# Minibinder design review: a Spirosoma DUF4347 domain-containing protein

Target sequence: MPQYVHVFDMTDSNLGSDRRQRVRNSGNANGIVPVIIEMYGMCNGIGQMVSDIQQRVASGQMRLLAIWGHGWSGGQLIAAGGDAQMGVNEGGAMWAHNLEQYRPSLQQLRPLFTANGRVELRGCQVASGEAGENFMIALARIVNKPVYAATDIQGGQAGLSWNPDQLWNGPLVVANPDGSLACSLYTSLAN

Starting binder sequence: GKRLGEMPSSLYKEILKEVKELAEELIEEYGFDLDDEDDSIEFAKKLDKKIAKLFKSYGYKYAPGGLNEDEDPIEIRLAANNMKKFIEKLIKEN

Predicted complex (target, then binder):
Amino acid sequence: MPQYVHVFDMTDSNLGSDRRQRVRNSGNANGIVPVIIEMYGMCNGIGQMVSDIQQRVASGQMRLLAIWGHGWSGGQLIAAGGDAQMGVNEGGAMWAHNLEQYRPSLQQLRPLFTANGRVELRGCQVASGEAGENFMIALARIVNKPVYAATDIQGGQAGLSWNPDQLWNGPLVVANPDGSLACSLYTSLAN
Amino acid sequence: GKRLGEMPSSLYKEILKEVKELAEELIEEYGFDLDDEDDSIEFAKKLDKKIAKLFKSYGYKYAPGGLNEDEDPIEIRLAANNMKKFIEKLIKEN
């Protein structure tokens, strides 16, 4: 049975229990029990996320990996906290500049996906601008699956990467491993 | 090829208006009852194809919602439910 994985950056106070419960409620309404992974602030967040997914997900069964946290053009928080700023190259976020450093960790996700698996980055403005598009393509190549993200703000507060109805706000960009881009209005699995 | 990334806000709003009109036309033409599962699935499939044509008319490549006949029945139901939620919100807000 396909597994639907949702990773939450718990350092965002607006992602509390209500958000996770809304993912569970949406899954249950569609006959799905989602896999919920909670990330706390840490320097090795990307590596820990991959390890946690590997422990919870059977090979070839991950239909969806959705990551919930703050975002910006070309970046997605995963486990903010510690020193995730530019000069430290910490793994608490995926950024355009650190993807190559974490390629060996992120590539371990490849065998977990189903044939039609995909990644959703639920942060604000992750796909916006040239930096966003380049980040999306780079990540899609590393995980060898399509990556979805929005170009617009996704939460009620400025800079928050949260959508209480699980609907995307604004248009979506999809980056494919072959470097191509497409657009969409919604996603079929976790919208 | 065309630039495929970020869509301007004014174009996105125009696309939403046109999607709303297409959805309303489908409901009127076919008499779909969106509370009926079979109707909801057929509605979603027809609308998704029209959305793809609409994106193409503006020069954008569309990533469809996976509502083709080769998909897993569970995923088809999920896609139809999500399309229904999207359309209901779109109609309610306009």
């Amino acid at each position: 049975m396909p597994q639907y994985v949702h990773v939450f950056d718990m350092t965002d106070s607006n992602l509390g229990s209500d958000r996770r419960q809304r993912v569970r409620n949406s899954g249950n309404a569609n006959g799905i029990v989602p896999v919920i992974i909670e990330m706390y602030g840490m320097c090795n967040g990307i590596g820990q996320m991959v390890s946690d997914i590997q422990q919870r997900v059977a090979s070839g069964q991950m239909r969806l990996l959705a990551i919930w946290g703050h975002g910006w053009s070309g970046g997605q928080l995963i486990a903010a906290g510690g020193d995730a700023q530019m000069g430290v190259n910490e793994g608490g976020a995926m950024w355009a500049h650190n993807l190559e450093q974490y390629r060996p960790s992120l590539q371990q996700l490849r065998p977990l996906f189903t044939a039609n698996g995909r990644v959703e980055l639920r942060g604000c403005q992750v796909a916006s601008g040239e930096a966003g598009e380049n980040f999306m393509i780079a990540l899609a190549r590393i995980v060898n699956k399509p990556v979805y993200a929005a170009t617009d703000i996704q939460g009620g507060q400025a800079g928050l990467s949260w959508n209480p109805d699980q609907l995307w706000n604004g248009p979506l960009v999809v980056a494919n491993p072959d470097g191509s881009l497409a657009c969409s209005l919604y996603t079929s699995l976790a919208n | 090829g065309k630039r495929l990334g970020e869509m301007p806000s004014s174009l996105y709003k125009e696309i939403l208006k046109e999607v709303k009109e297409l959805a309303e036309e489908l409901i009127e033409e076919y008499g779909f009852d969106l509370d009926d599962e079979d109707d909801s699935i057929e509605f979603a499939k027809k609308l998704d194809k029209k959305i793809a044509k609409l994106f193409k008319s503006y020069g954008y490549k569309y990533a469809p919602g996976g509502l083709n006949e080769d998909e897993d029945p569970i995923e088809i139901r999920l896609a139809a439910n999500n399309m229904k939620k999207f359309i209901e919100k779109l109609i309610k807000e306009n």

Every structure and every effect on binding described here comes from computation, with no experiment behind it.

## 1. Design L78H

The L78H change seems to do nothing to predicted binding. In the binder's third helix, Leu78 rests against target Asn30. Histidine keeps that contact, hydrogen-bonds to the Asn30 backbone and reaches target Ile32 and Leu189. Burying a more polar side chain may cost what these contacts earn. The starting binder remains the parent sequence.

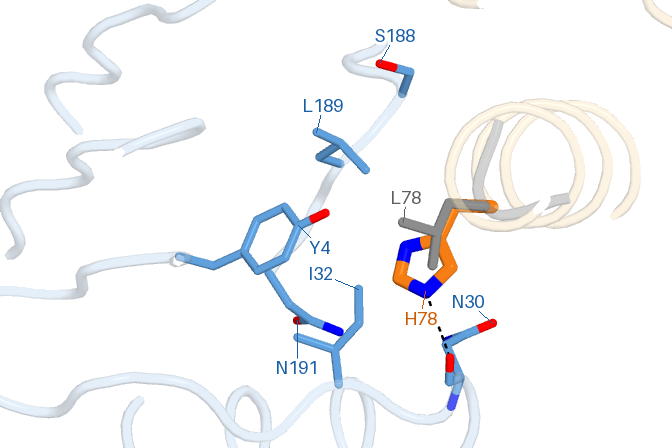
L78H near target Asn30, Ile32 and Leu189, with the old side chain gray, the new one orange and target residues blue. Here and below, any dashes link polar atoms that lie close in one sampled model; the discussion ignores those that don't recur across predictions.

## 2. Design L4P+M7F+A79S

Should the binder carry L4P+M7F+A79S, its predicted affinity will rise. In the N-terminal loop, Leu4 only grazes the target, whereas proline settles against target Val173, Leu181, Ala182 and Cys183. Phe7 keeps methionine's contact with target Pro171 and adds Cys183, while Ser79 in the third helix largely lets go of target Ser188.

Binder Glu6 loses its hydrogen bonds, but Arg3 forms a salt bridge with target Glu133 and Gly5 bonds to the target's Gly129 backbone. A stiffer loop covering a mostly nonpolar patch is a plausible explanation, though no edit is isolated. All three enter the parent sequence.

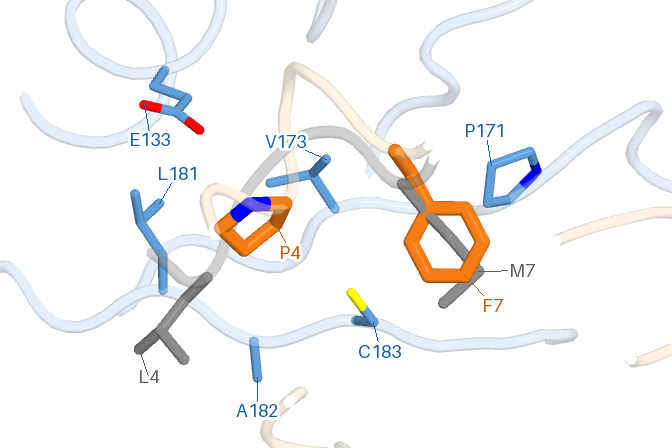
L4P and M7F with target Pro171, Val173, Leu181, Ala182 and Cys183.

## 3. Design D48L+E71W

One would expect the D48L+E71W variant to bind just as tightly as the parent sequence. In the second helix, Leu48 replaces a hydrogen bond to target Tyr186 with nonpolar contact. In the loop that follows, Trp71 lies against target Arg63 and Asn116, where glutamate made a salt bridge and a hydrogen bond, respectively. Packing may compensate for the lost polar bonds. Neither edit is kept.

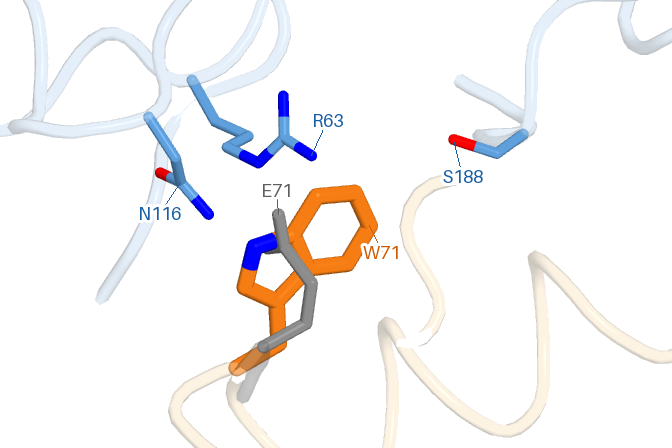
E71W beside target Arg63 and Asn116.

## 4. Design E6I

Carrying E6I, the binder is predicted to bind like the parent sequence. Glu6 now only skims the target, while isoleucine meets target Glu133, Val173 and Leu181. However, binder Pro4 loses Val173, Leu181 and Ala182, so the loop appears to swap one nonpolar anchor for another. Glu6 stays.

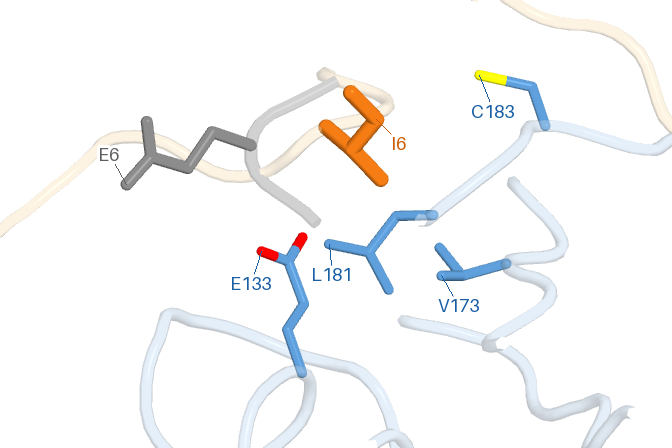
E6I near target Glu133, Val173 and Leu181, with the old binder laid onto the new pose.

## 5. Design F7R+M83Q

It seems from the model that the F7R+M83Q variant binds less strongly than the parent sequence. Arg7 leaves target Pro171 and Cys183 for a salt bridge with Glu133, and binder Pro4 loses part of its footing. In the third helix, Gln83 keeps methionine's contact with target Tyr186 and adds a hydrogen bond. The new polar bonds probably fail to repay the loop's lost packing, and both edits are dropped.

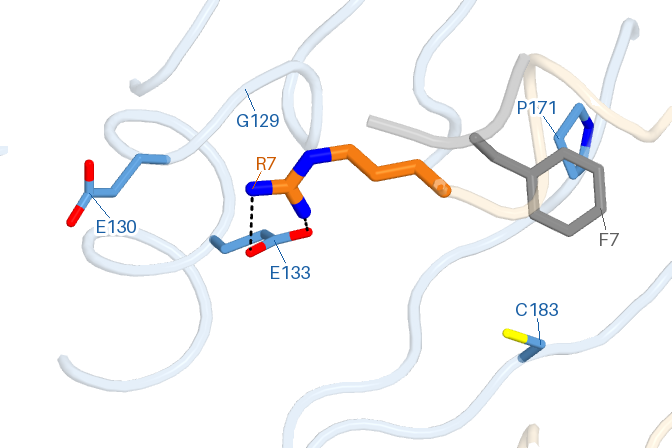
F7R with target Glu133, Pro171 and Cys183.

## 6. Design R3K+E75R+L78F

The R3K+E75R+L78F change seems to hurt predicted binding. Lys3 lacks arginine's salt bridge to target Glu133. In the third helix, Glu75 pairs with target Arg63, whereas Arg75 brings positive charge close to target Arg63 and Arg118. Its new hydrogen bond to target Ser188, and Phe78's added reach to target Leu189 and Ala190, apparently cannot offset the poorer electrostatics. The parent sequence stands.

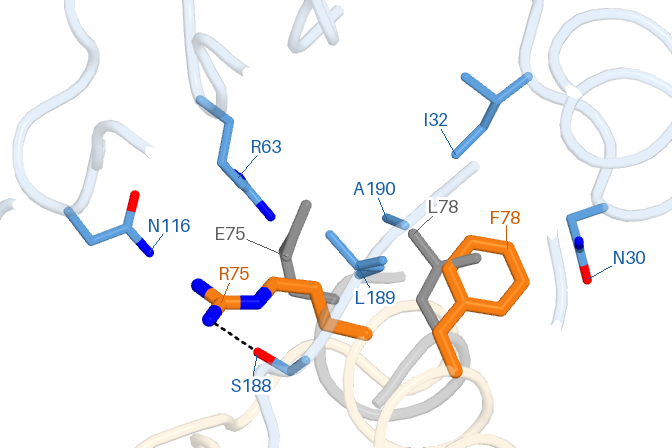
L78F and E75R among target Asn30, Ile32, Arg63 and Leu189.

## 7. Design E6F+F7I+E71K

With E6F+F7I+E71K, the binder's modelled affinity falls. Phe6 finds little to touch, and although Ile7 still meets target Pro171 and Cys183, binder Pro4 loses most of its contacts. Lys71 gives up glutamate's bonds to target Arg63 and Asn116 and gains nothing stable. Either loop could be responsible, and none of the edits is retained.

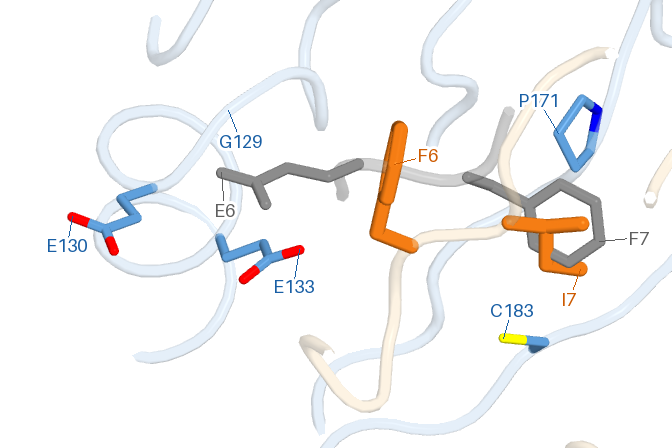
F7I and E6F near target Glu133, Pro171 and Cys183.

## 8. Design E93N

One would expect the E93N variant to match the parent sequence in affinity. Position 93 lies at the end of the third helix, where neither glutamate nor asparagine makes lasting contact with the target. Removing this charge appears immaterial, and Glu93 stays.

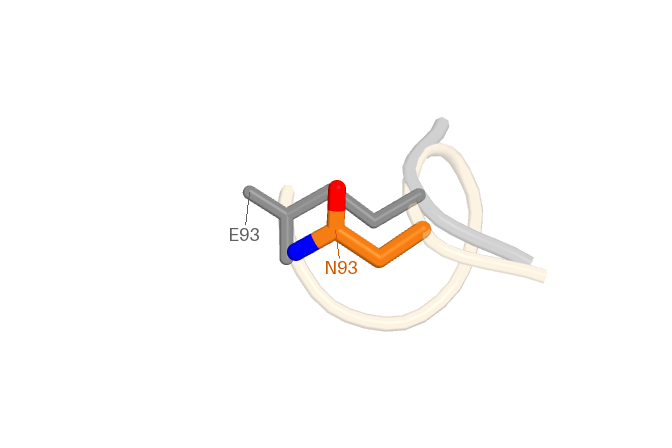
E93N, with no target residue close enough to draw.

## 9. Design K61D+G66D

Carrying K61D+G66D, the binder is predicted to bind better than the parent sequence. Both positions lie in the loop between the second and third helices. Asp61, like lysine, touches target Ala182 and pairs backbone to backbone with Cys183. Gly66 has no stable contact, but Asp66 forms salt bridges with target Arg63 and Arg118. Matching this basic patch is the likelier source of the gain, although the edits are not tested separately. Both join the parent sequence.

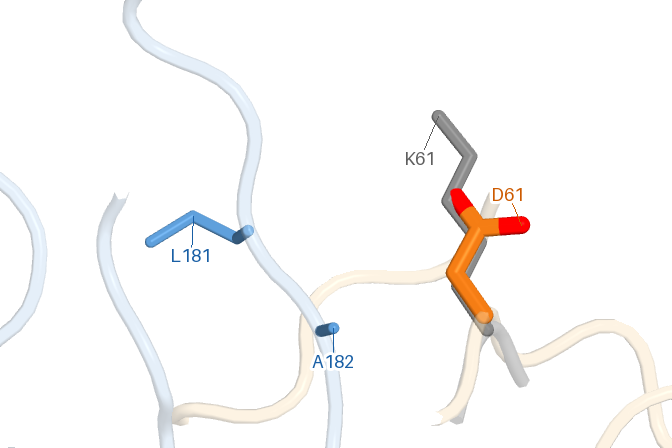
K61D beside target Leu181 and Ala182.

## 10. Design P4W

The P4W variant seems, in the model, to bind about as strongly as the parent sequence. Tryptophan keeps proline's contact with target Val173 and trades Leu181 and Ala182 for Cys183. It also hydrogen-bonds to the target's Leu172 backbone and, through its own backbone, to target Glu133. This site evidently has room for a large ring but does not reward it. Pro4 stays.

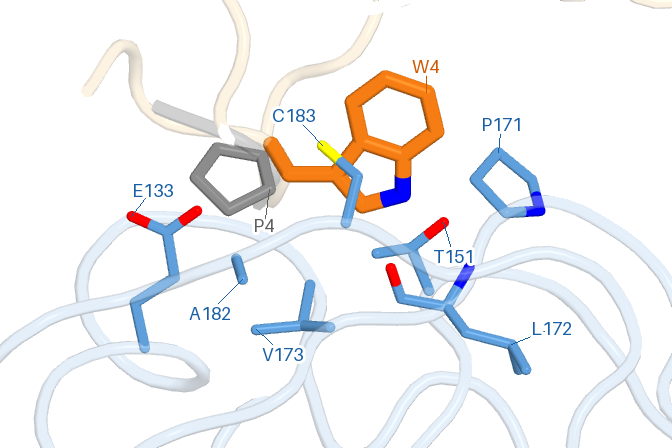
P4W with target Glu133, Leu172, Val173 and Cys183.

## 11. Design E6P+F86Y

The E6P+F86Y change appears to weaken predicted binding. Pro6 hardly contacts the target, and neighbouring Gly5 loses its backbone hydrogen bonds to target Gly129 and Glu133. In the third helix, Phe86 spans target Leu167, Leu185 and Tyr186, but tyrosine holds only Leu185. Proline may constrain the loop awkwardly, or the added hydroxyl may fit this nonpolar surface poorly. Both edits are discarded.

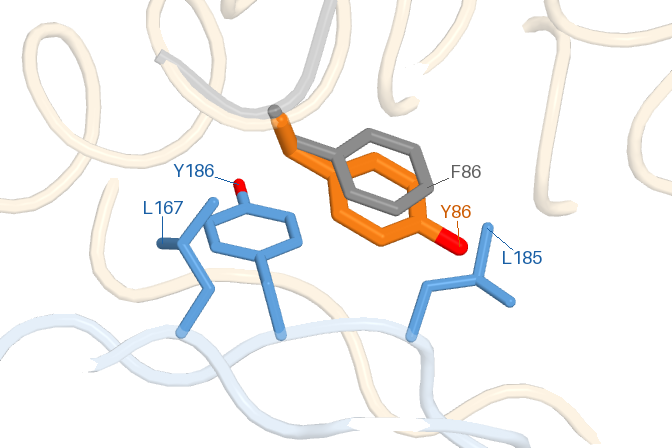
F86Y with target Leu167, Leu185 and Tyr186.

## 12. Design E6L+Y62T+E71K

Should the binder carry E6L+Y62T+E71K, its computed affinity will drop. Leu6 gains contact with target Gly129, but the shorter Thr62 loses tyrosine's hold on target Ser184. Lys71 places like charge beside target Arg63, and binder Asp66 loses its salt bridge to that arginine. As in design 7, lysine here accompanies a decline, which suggests a charge mismatch without isolating it. The parent sequence is unchanged.

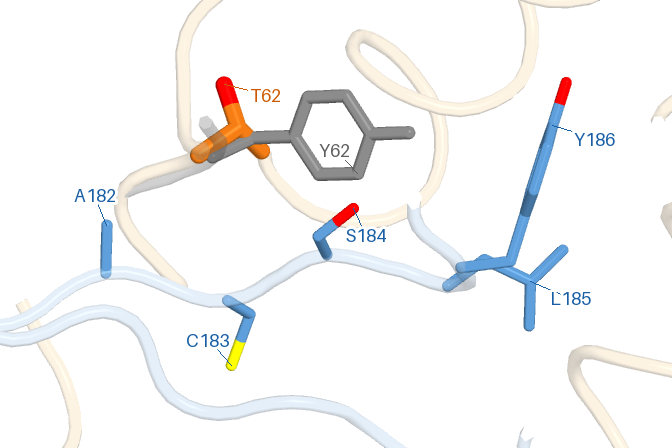
Y62T beside target Ala182, Cys183 and Ser184.

## 13. Design Y62R+A63V+E75N

One would expect the Y62R+A63V+E75N variant to bind far more weakly than the parent sequence. Arg62 only brushes the target strand where tyrosine rests on Ser184. Val63 keeps alanine's contacts with target Val174 and Cys183 and adds Ala182. Asn75 retains a hydrogen bond to target Tyr4 but loses Arg63, and binder Asp48 and Phe86 lose packing against target Tyr186. Losing the ring at 62 may unsettle this region, though the contacts do not fully explain so large a fall. All three edits are dropped.

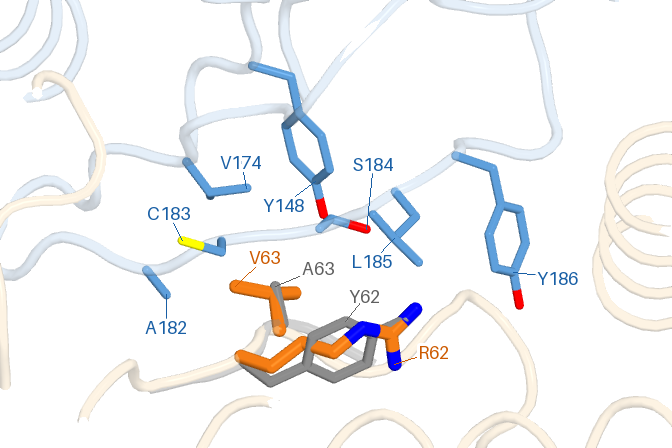
A63V and Y62R along target Val174, Ala182, Cys183 and Ser184.

## 14. Design E75A

Carrying E75A, the binder is modelled to bind better than the parent sequence. Alanine gives up glutamate's hydrogen bond to target Tyr4 and its salt bridge with Arg63, and scarcely touches the target. Binder Ile74 and Leu78 now pack against Tyr4 instead. With binder Asp66 and Glu71 already serving Arg63, Glu75 may be redundant, and a small, helix-favouring residue may let its nonpolar neighbours close in. E75A enters the parent sequence.

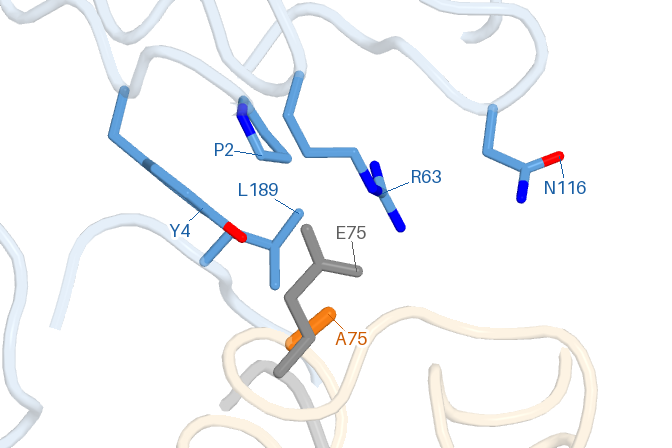
E75A near target Tyr4, Arg63 and Leu189.

## 15. Design E6L+F55L+L67N

It seems that the E6L+F55L+L67N variant has about the same predicted affinity as the parent sequence. Leu6 again touches target Gly129. In the second helix, Leu55 keeps phenylalanine's contact with target Cys183 but loses Leu185. Loop position 67 only skims target Tyr186 as either leucine or asparagine. Small gains and losses may cancel, and none of the edits is kept.

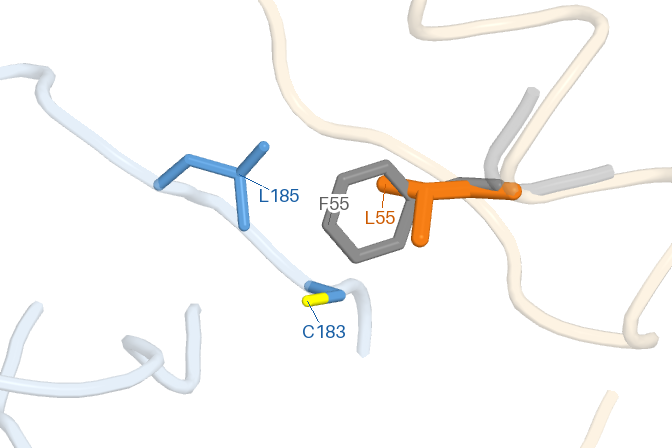
F55L beside target Cys183 and Leu185.

## 16. Design F7Y+I51V+L67V

The F7Y+I51V+L67V change seems to hurt modelled binding. Tyr7 preserves phenylalanine's contacts with target Pro171 and Cys183. In the second helix, the shorter Val51 leaves target Leu185 for Tyr186, while Val67 loses even leucine's slight contact. Binder Glu71 releases target Arg63 and Asn116, with binder Asp70 taking over the salt bridge. Looser packing and a shifted loop may both contribute. The parent sequence stands.

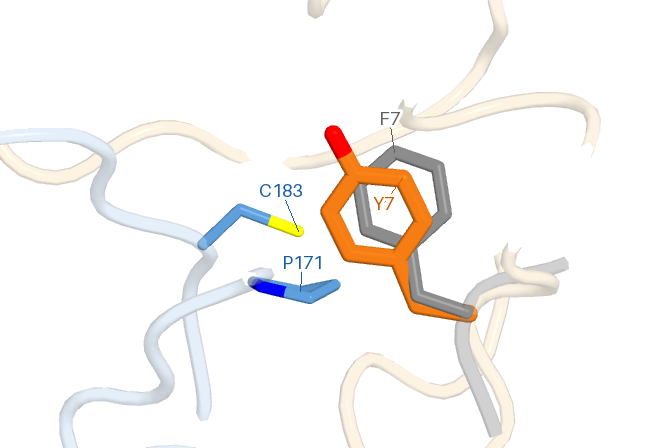
F7Y with target Pro171 and Cys183.

## The resulting binder and what the target favors

The best design overall is design 14, which carries L4P+M7F+K61D+G66D+E75A+A79S. It is predicted to bind far better than the starting binder, with a confidently modelled interface.

Final binder sequence: GKRPGEFPSSLYKEILKEVKELAEELIEEYGFDLDDEDDSIEFAKKLDKKIAKLFKSYGYDYAPGDLNEDEDPIAIRLSANNMKKFIEKLIKEN

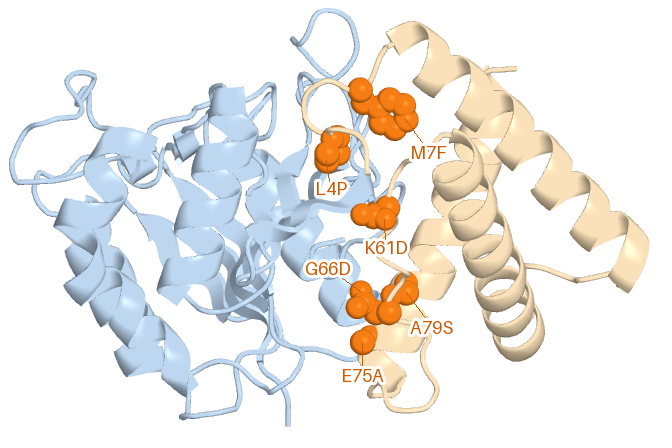
The whole final complex, with the target pale blue, the binder pale orange and side chains that differ from the start as orange spheres.

The predictions favor nonpolar cover for the target surface running from Pro171 to Tyr186. Binder Pro4, Phe7, Tyr12, Ile51, Phe55, Met83 and Phe86 supply it, while the backbones of binder residues 61 and 63 pair with target Cys183 and Tyr62 rests on target Ser184. Tryptophan at 4 is tolerated, as is leucine at 55 alongside other edits. Every design that replaces Phe7, Ile51, Tyr62 or Phe86 fares worse, though always with other edits present.

The predictions also favor matched charge, with binder Arg3 facing target Glu133 and acidic residues at 66 and 71 facing the patch formed by target Arg63 and Arg118. Once those acids are in place, alanine is preferred to glutamate at 75, apparently letting binder Ile74 and Leu78 reach target Tyr4. On this evidence, avoid positive charge at 71 and 75, charge at 7 and loss of the aromatic ring at 62, and expect little from added bulk at 6.